The surface this binder covered on the TonB C-terminal domain-containing protein from Sphingobacteriales combined strands bearing nonpolar side chains, an adjoining short helix, several loops and a hydrophobic N-terminal helix.

Target sequence: MKPYLALLIAFLLSGSVYAQTQLEPFKKNIQRMLVYPAFLRQTCTPAFTNMLIDIDGKGKVVDVKISDSAPDLLREEFNKIKGSFKLELLNEFITAKKLKDCGIIIPLFWVYGNDYCVNAVEETWITNNYFAFDSNMYTKLTFNAQPIVTKLYKPVR

Starting minibinder, 88 residues: MDIDDFDEDTLDELIDILEDEVDKMIKNGDDSGLESIKSQFKTILGLVDYFRNNSSGGKKALEYMMRIQKLQFKLILFESNFDSDDDD

Predicted starting complex, target first:
């Protein structure tokens, strides 16, 4: 039943693509609000993190965290401004996917163009801390969004 | 299609294939297959999400999510360091 399986996969992909576009307003809100710390730019420090949005049994957002893979200065900035995220932009997505008792994972990556800095990280450390939030592994089911990738540049003269 | 036709073994194999393709691309330093790999990644991400929604086994779904996120990290790291070598 290869043709039937191929058609089912195509159908599932259509639903996934639509769900990802429903997240774009919120992802743009995050990208605008979360300013990458200047000291991390000065030290050519990239970041490879996950944002967690924790959803209760009623479909309400009850927590917002960044993964333990975040540099400390970035975590501090995230925690300072996370109360300002426009969580209402998630309402259409949460309703459409009928999300309850689960998490939304949005990868957040800050990377440099090669001619500005080398994006060097300890890869095992990143992957070991990717799903840890405040030193606790997240164990509820998750919806994984496509990442927000922010390109960093050093100032031109 | 019933859920039994799309099972863990099928998803494992698809992820294994993508892992091998990503590792080969990184080893060769050749981005000619990058867009195909990105397309496969999007496909697998949707399949893992489907598996998560239709399985009571959250631990296995989480393991797939972690493998996929590791691949995504590798892809973004590769792309970020590769594309800047090209002059216009």
């Amino acid at each position: 039943m290869k043709p039937y399986l191929a058609l089912l996969i195509a159908f599932l992909l259509s639903g996934s693509v639509y769900a990802q576009t429903q997240l774009e307003p919120f992802k743009k809100n995050i990208q605008r609000m979360l300013v990458y710390p200047a000291f991390l730019r000065q030290t050519c420090t990239p970041a490879f993190t996950n944002m967690l949005i924790d959803i209760d049994g009623k479909g309400k957002v009850v927590d917002v965290k960044i993964s333990d893979s975040a540099p400390d200065l970035l975590r501090e900035e995230f925690n300072k401004i996370k109360g300002s995220f426009k969580l209402e932009l998630l309402n259409e997505f949460i309703t459409a996917k009928k999300l309850k008792d689960c998490g939304i994972i949005i990868p957040l990556f800050w990377v440099y163009g090669n001619d500005y800095c080398v994006n060097a990280v300890e890869e095992t450390w990143i992957t070991n801390n990717y799903f840890a939030f405040d030193s606790n592994m997240y164990t509820k089911l998750t919806f994984n969004a496509q990442p927000i990738v922010t390109k960093l540049y050093k100032p031109v003269r | 299609m019933d859920i039994d036709d799309f099972d863990e073994d099928t998803l494992d194999e698809l992820i294994d294939i993508l892992e091998d393709e990503v590792d080969k691309m990184i080893k060769n330093g050749d981005d000619s297959g990058l867009e195909s790999i990105k397309s496969q990644f999007k496909t697998i991400l949707g399949l893992v999400d489907y598996f998560r929604n239709n399985s009571s086994g959250g631990k296995k779904a989480l393991e797939y999510m972690m493998r996929i996120q590791k691949l995504q990290f590798k892809l973004i790291l590769f792309e970020s360091n590769f594309d800047s070598d090209d002059d216009d």

Nothing was measured in a lab: every structure and outcome here was computed. Each candidate was built on the working design, the best so far. Mutated residues belong to the binder, and the residues they touched belong to the target.

The first candidate carried p.Ser84Lys, in a binder loop where serine lay against Gly113 and Asn114 and hydrogen-bonded to the latter's backbone. The prediction was an improvement on the starting design. Lysine bonded to the backbones of Tyr112, Asn114 and Cys117, probably because a long, positively charged side chain could reach their carbonyl oxygens. The mutation was kept.

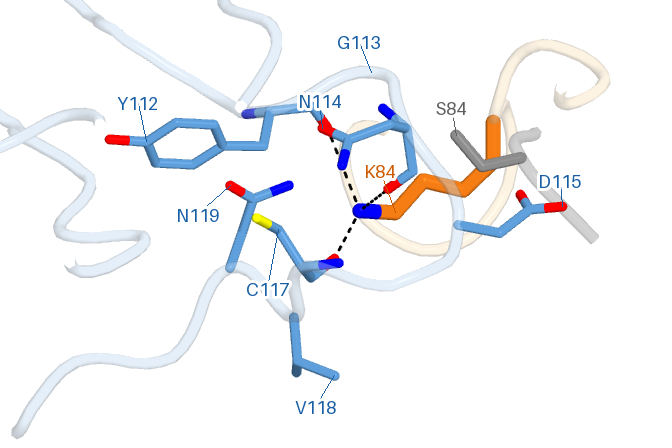
Position 84 in p.Ser84Lys, old side chain gray and new orange, with target residues including Tyr112, Asn114 and Cys117 in blue. Each close-up shows one of several predicted models, with close polar atoms joined by dashes; the description keeps to bonds found in a majority of the models.

In p.Thr43Ala/p.Arg52Lys/p.Lys70Leu/p.Asp83Ser, the original residues touched, respectively, Ile9, Leu141 and Thr142, Thr127, and, faintly, Lys151. Once these mutations were made, the modelled interaction was undermined. Ala43 only grazed Ile9, Lys52 let go of Leu141, and Leu70 shifted to Phe131. Reduced packing may explain the decline, though no mutation was isolated.

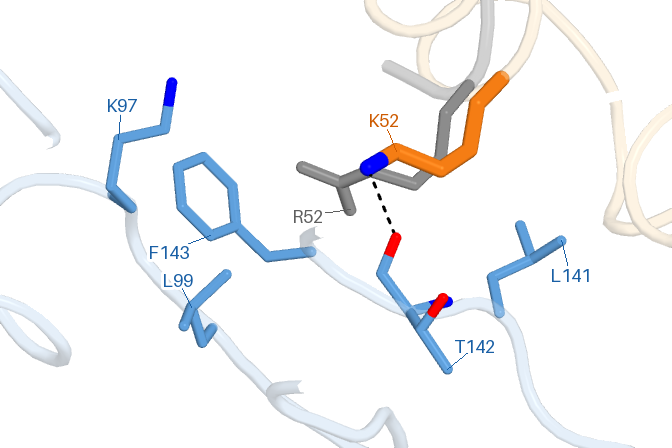
The p.Arg52Lys site beside target Lys97, Leu141 and Thr142.

The mutation p.Gln72Asn shortened a helix 3 side chain resting on Pro147. Predicted binding held steady, and the working design stayed. Asparagine touched Pro147 and Phe109, suggesting that glutamine's extra length was dispensable.

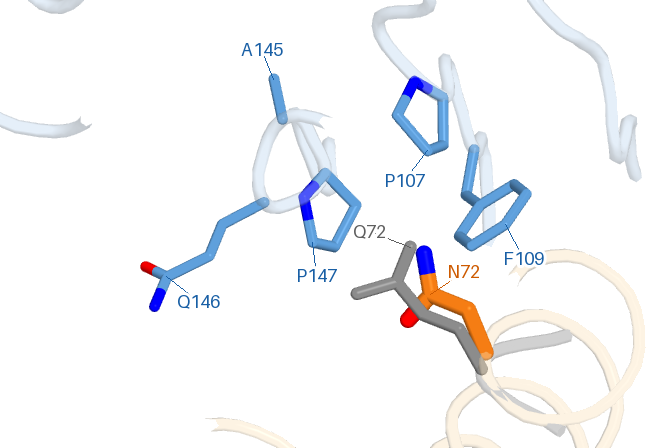
The p.Gln72Asn site with target Phe109 and Pro147.

Next, p.Leu77Glu/p.Lys84Tyr replaced the loop-binding lysine and a leucine nestled among Phe48, Asn119, Val121 and Glu123. The computed grip loosened sharply. The binder could not be placed reliably, so its new contacts were unknown. A negative charge near target Phe48 and Glu123 was a plausible cost, as was losing lysine's hydrogen bonds.

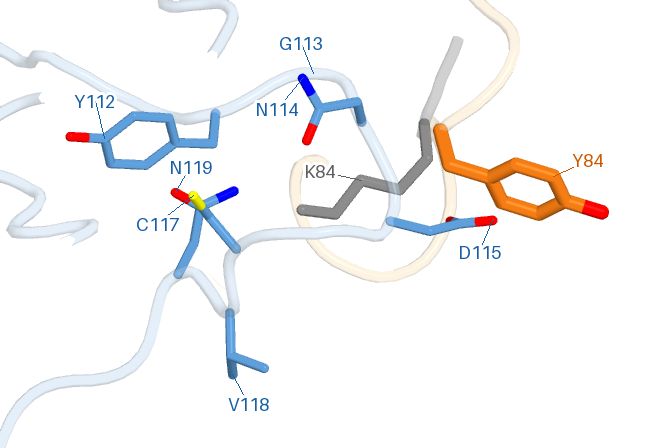
The p.Lys84Tyr site with target Tyr112, Asn114 and Cys117.

The candidate p.Gln69Asp altered a helix 3 glutamine lying against Tyr130, Phe131 and Asn144. In silico, it lowered affinity. Aspartate hydrogen-bonded to Tyr130 but lost the other partners, so a short, charged side chain seemed ill suited to this aromatic patch.

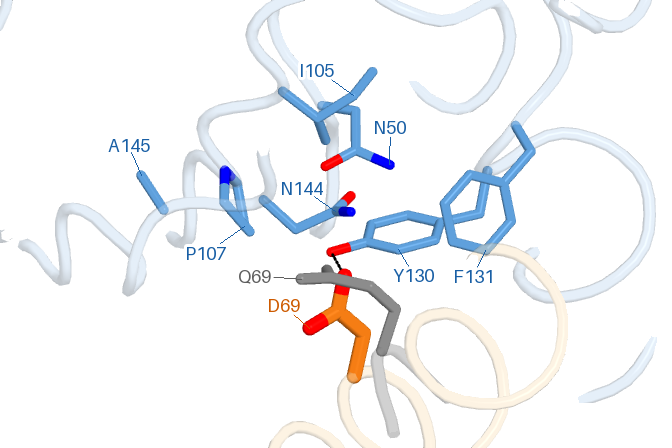
The p.Gln69Asp site among target Tyr130, Phe131 and Asn144.

With p.Leu77Trp/p.Lys84Gly, the leucine on Phe48 and the lysine on the target loop changed again. The prediction was a regression from the working design. Tryptophan retained leucine's neighbours, whereas glycine made no lasting contact. That pointed toward the missing lysine without clearing the bulkier tryptophan.

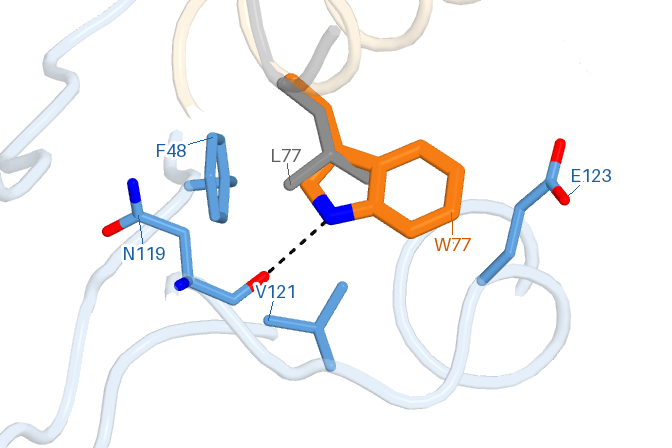
The p.Leu77Trp site with target Phe48, Val121 and Glu123.

In helix 3, p.Met66Lys/p.Ile76Val changed residues resting on Phe131 and Phe109, respectively. With both in place, the modelled interaction was strengthened, and they were carried forward. Each new residue kept the same partner, so the contacts did not explain the gain.

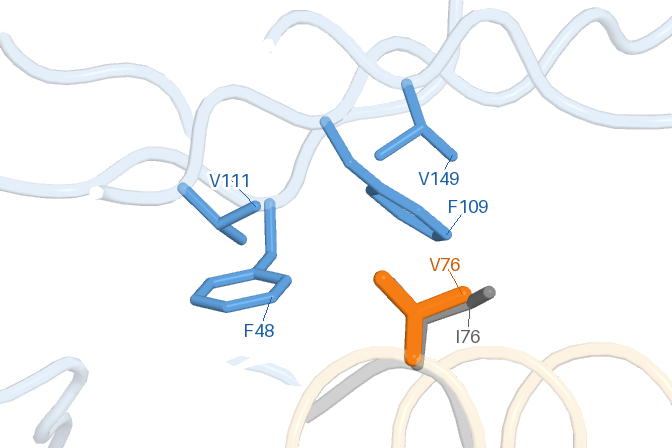
The p.Ile76Val site near target Phe109 and Val149.

The pair p.Phe73Tyr/p.Val76Tyr altered that valine on Phe109 and a phenylalanine surrounded by Phe48, Val121, Glu123, Ile126, Thr127 and Tyr130. Predicted binding deteriorated greatly. Tyr73 hydrogen-bonded to Thr127 and the Glu123 backbone, and Tyr76 extended to Pro147 and Val149, but binder Leu77 and Ser80 lost some packing. Burying a hydroxyl or crowding the helix may have cost more than the new contacts repaid.

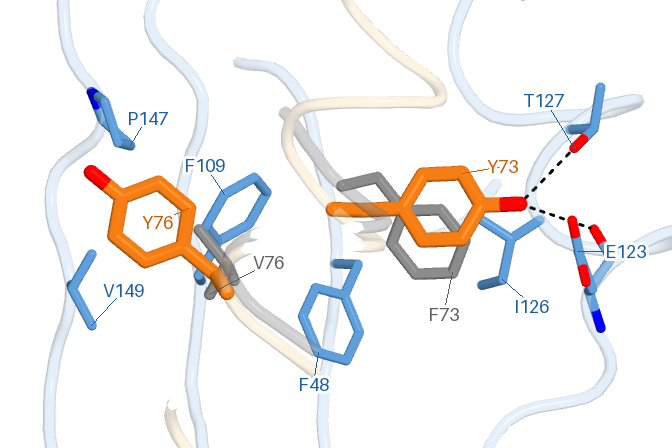
The p.Phe73Tyr/p.Val76Tyr sites with target Phe48, Phe109 and Thr127.

The candidate p.Met65Ala/p.Gln72Ser trimmed a methionine on Leu141 and Thr142 and the glutamine on Pro147. Its computed grip tightened, and it became the working design. Both small residues merely brushed the target, while binder Gln69 gained a hydrogen bond to Asn144 and binder Leu62 met Phe131. Less bulk perhaps let helix 3 settle more comfortably.

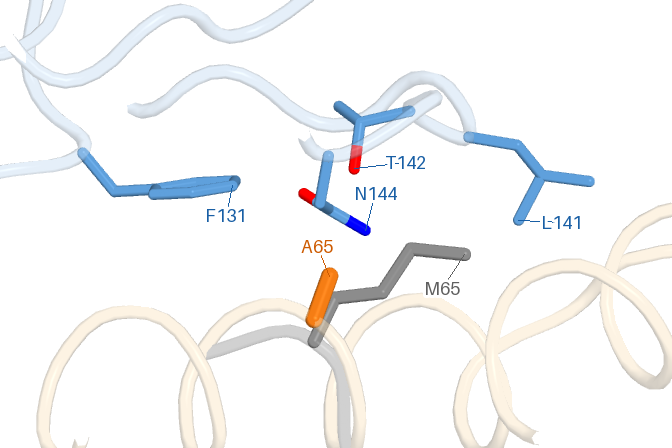
The p.Met65Ala site near target Leu141, Thr142 and Asn144.

Then came p.Asp49Asn/p.Arg52Ala/p.Lys70Ile/p.Asp87Ala. Asp49 had touched Phe143 and formed a salt bridge with Lys97, while Arg52 had held Leu141 and Thr142, its positive charge near that same lysine. Lys70 had rested on Thr127, and Asp87 had skimmed Lys151 and Tyr153. In silico, the set raised affinity, and all four were kept. Asn49 hydrogen-bonded to the backbone and side chain of Asn144, Ile70 spanned Thr127 and Phe131, and the alanines made little contact. Amide bonding, nonpolar packing and relief of charge repulsion could each have contributed.

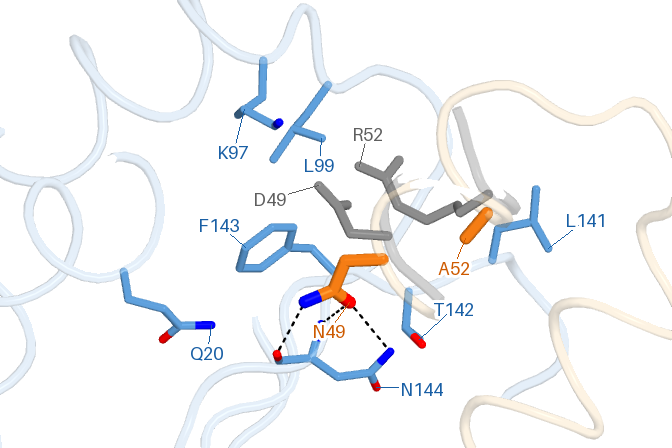
The p.Asp49Asn/p.Arg52Ala sites with target Lys97, Thr142 and Asn144.

In p.Asn53Leu/p.Ala65Tyr, the asparagine had scarcely reached Lys97 and Leu99, and the alanine had just grazed Thr142 and Asn144. The prediction was a step back. Leu53 met Leu99 and Tyr65 lay against Ile105, Phe131 and Asn144, but binder Gln69 lost its packing on Asn144. The large ring may have displaced a useful neighbour.

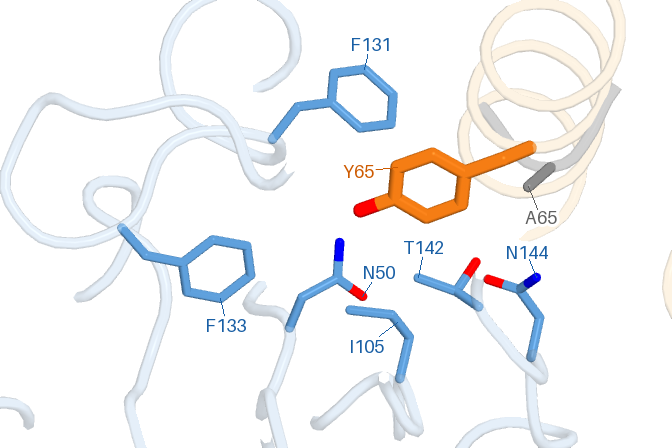
The p.Ala65Tyr site among target Ile105, Phe131 and Asn144.

The mutation p.Gly58Leu added a side chain where helix 3 hardly reached Leu141. Once it was made, the modelled interaction was preserved, and the working design stood. Leucine did settle against Leu141, apparently for little net benefit.

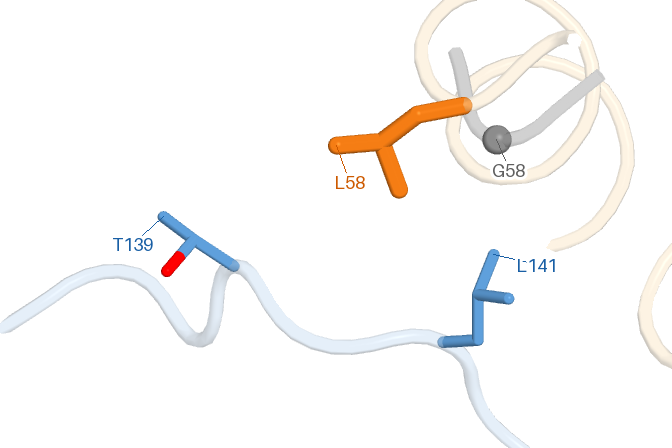
The p.Gly58Leu site beside target Thr139 and Leu141.

In helix 2, p.Leu45Tyr replaced a leucine lying on Asn144 and Gln146. Predicted binding deteriorated severely. Tyrosine added hydrogen bonds to the Asn144 and Ala145 backbones, while binder Lys42 lost Gln146. The ring may have been too bulky, though the contacts did not account for so large a drop.

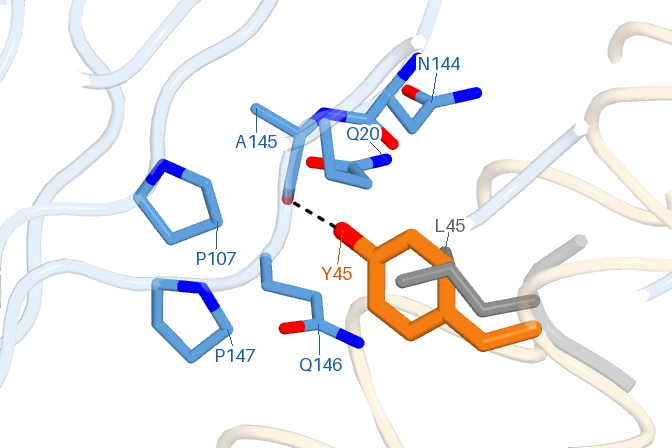
The p.Leu45Tyr site with target Asn144, Ala145 and Gln146.

The candidate p.Leu45Gln/p.Lys84Ala changed the same leucine and the lysine bonded to Tyr112, Asn114 and Cys117. The computed grip loosened. Gln45 hydrogen-bonded to Gln146 but gave up leucine's packing, and Ala84 lost the backbone bonds. Either loss could have been responsible.

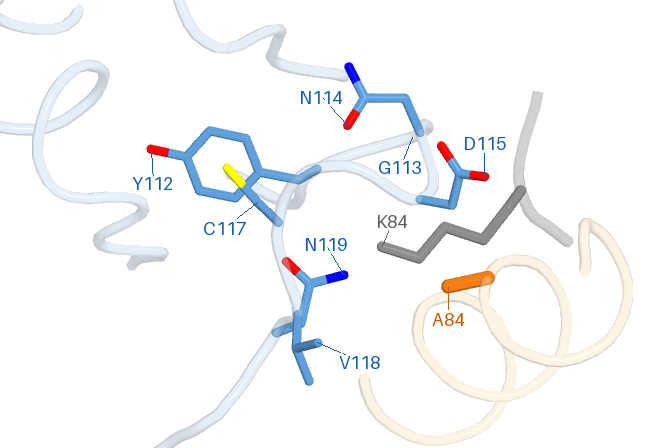
The p.Lys84Ala site near target Asn114 and Asp115.

In p.Lys42Arg/p.Leu47Ile/p.Tyr50Met/p.Ile70Leu, Lys42 had touched Gln146, Leu47 and Tyr50 had shared Leu12, and Ile70 had covered Thr127 and Phe131. In silico, affinity was essentially unaltered, and the set was not adopted. The first three replacements kept their partners while Leu70 drew back, suggesting some tolerance at these positions.

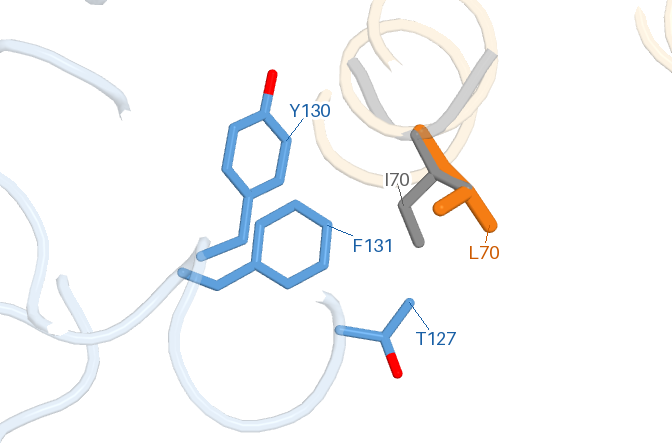
The p.Ile70Leu site with target Thr127, Tyr130 and Phe131.

The mutation p.Lys84Arg exchanged the positive group bonded to the backbones of Tyr112, Asn114 and Cys117. The prediction was no real change, so lysine stayed. Arginine bonded to the same backbones, consistent with a site that accepts either long, positively charged donor.

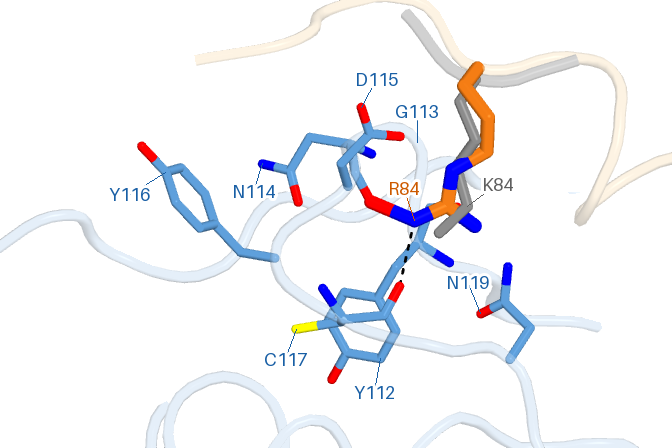
The p.Lys84Arg site beside target Tyr112, Asn114 and Cys117.

The pair p.Asn53Phe/p.Gly58Leu enlarged an asparagine just within reach of Lys97 and Leu99 and a glycine near Leu141. The modelled interaction remained about as strong, and neither was kept. Phe53 touched Leu99, Cys102, Leu141, Thr142 and Phe143, while Leu58 found no stable partner. Added contact alone was evidently a poor guide here.

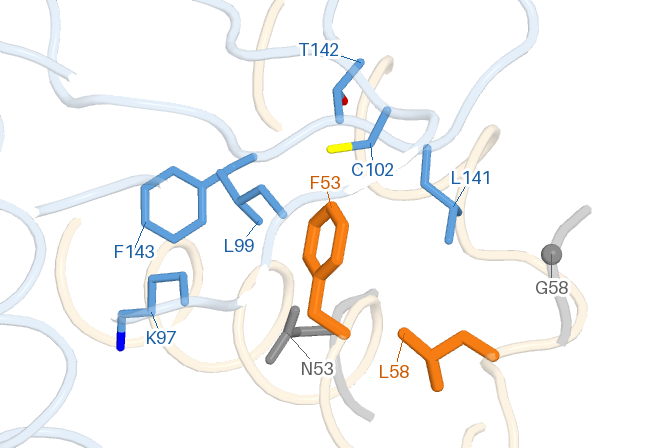
The p.Asn53Phe/p.Gly58Leu sites with target Leu99, Leu141 and Phe143.

The best design overall carried p.Asp49Asn/p.Arg52Ala/p.Met65Ala/p.Met66Lys/p.Lys70Ile/p.Gln72Ser/p.Ile76Val/p.Ser84Lys/p.Asp87Ala. It was predicted to bind far better than the start, with a confidently modelled interface.

Its sequence: MDIDDFDEDTLDELIDILEDEVDKMIKNGDDSGLESIKSQFKTILGLVNYFANNSSGGKKALEYAKRIQILSFKLVLFESNFDKDDAD

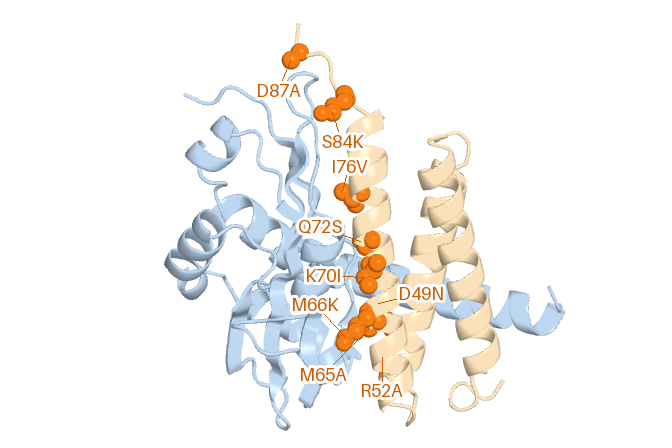
The whole final complex, target pale blue and binder pale orange, with side chains that differ from the start as orange spheres.

Against this target, the predictions favored a nonpolar face of binder Phe73, Val76 and Leu77 over target Phe48, Phe109 and the adjoining helix. Around it, they favored lysine or arginine at binder position 84 for the target's backbone, and the neutral amides of binder Asn49 and Gln69 for target Asn144, with binder Leu45 packed alongside. Small residues at binder positions 52, 65 and 72 also fared well, although they, like Asn49 and Val76, arrived only in combinations. The predictions disfavored tyrosine at binder position 45 and aspartate at 69, and, with the blame less certain, tyrosines at 73 and 76, an acid at 77, a large ring at 65 and an uncharged residue at 84.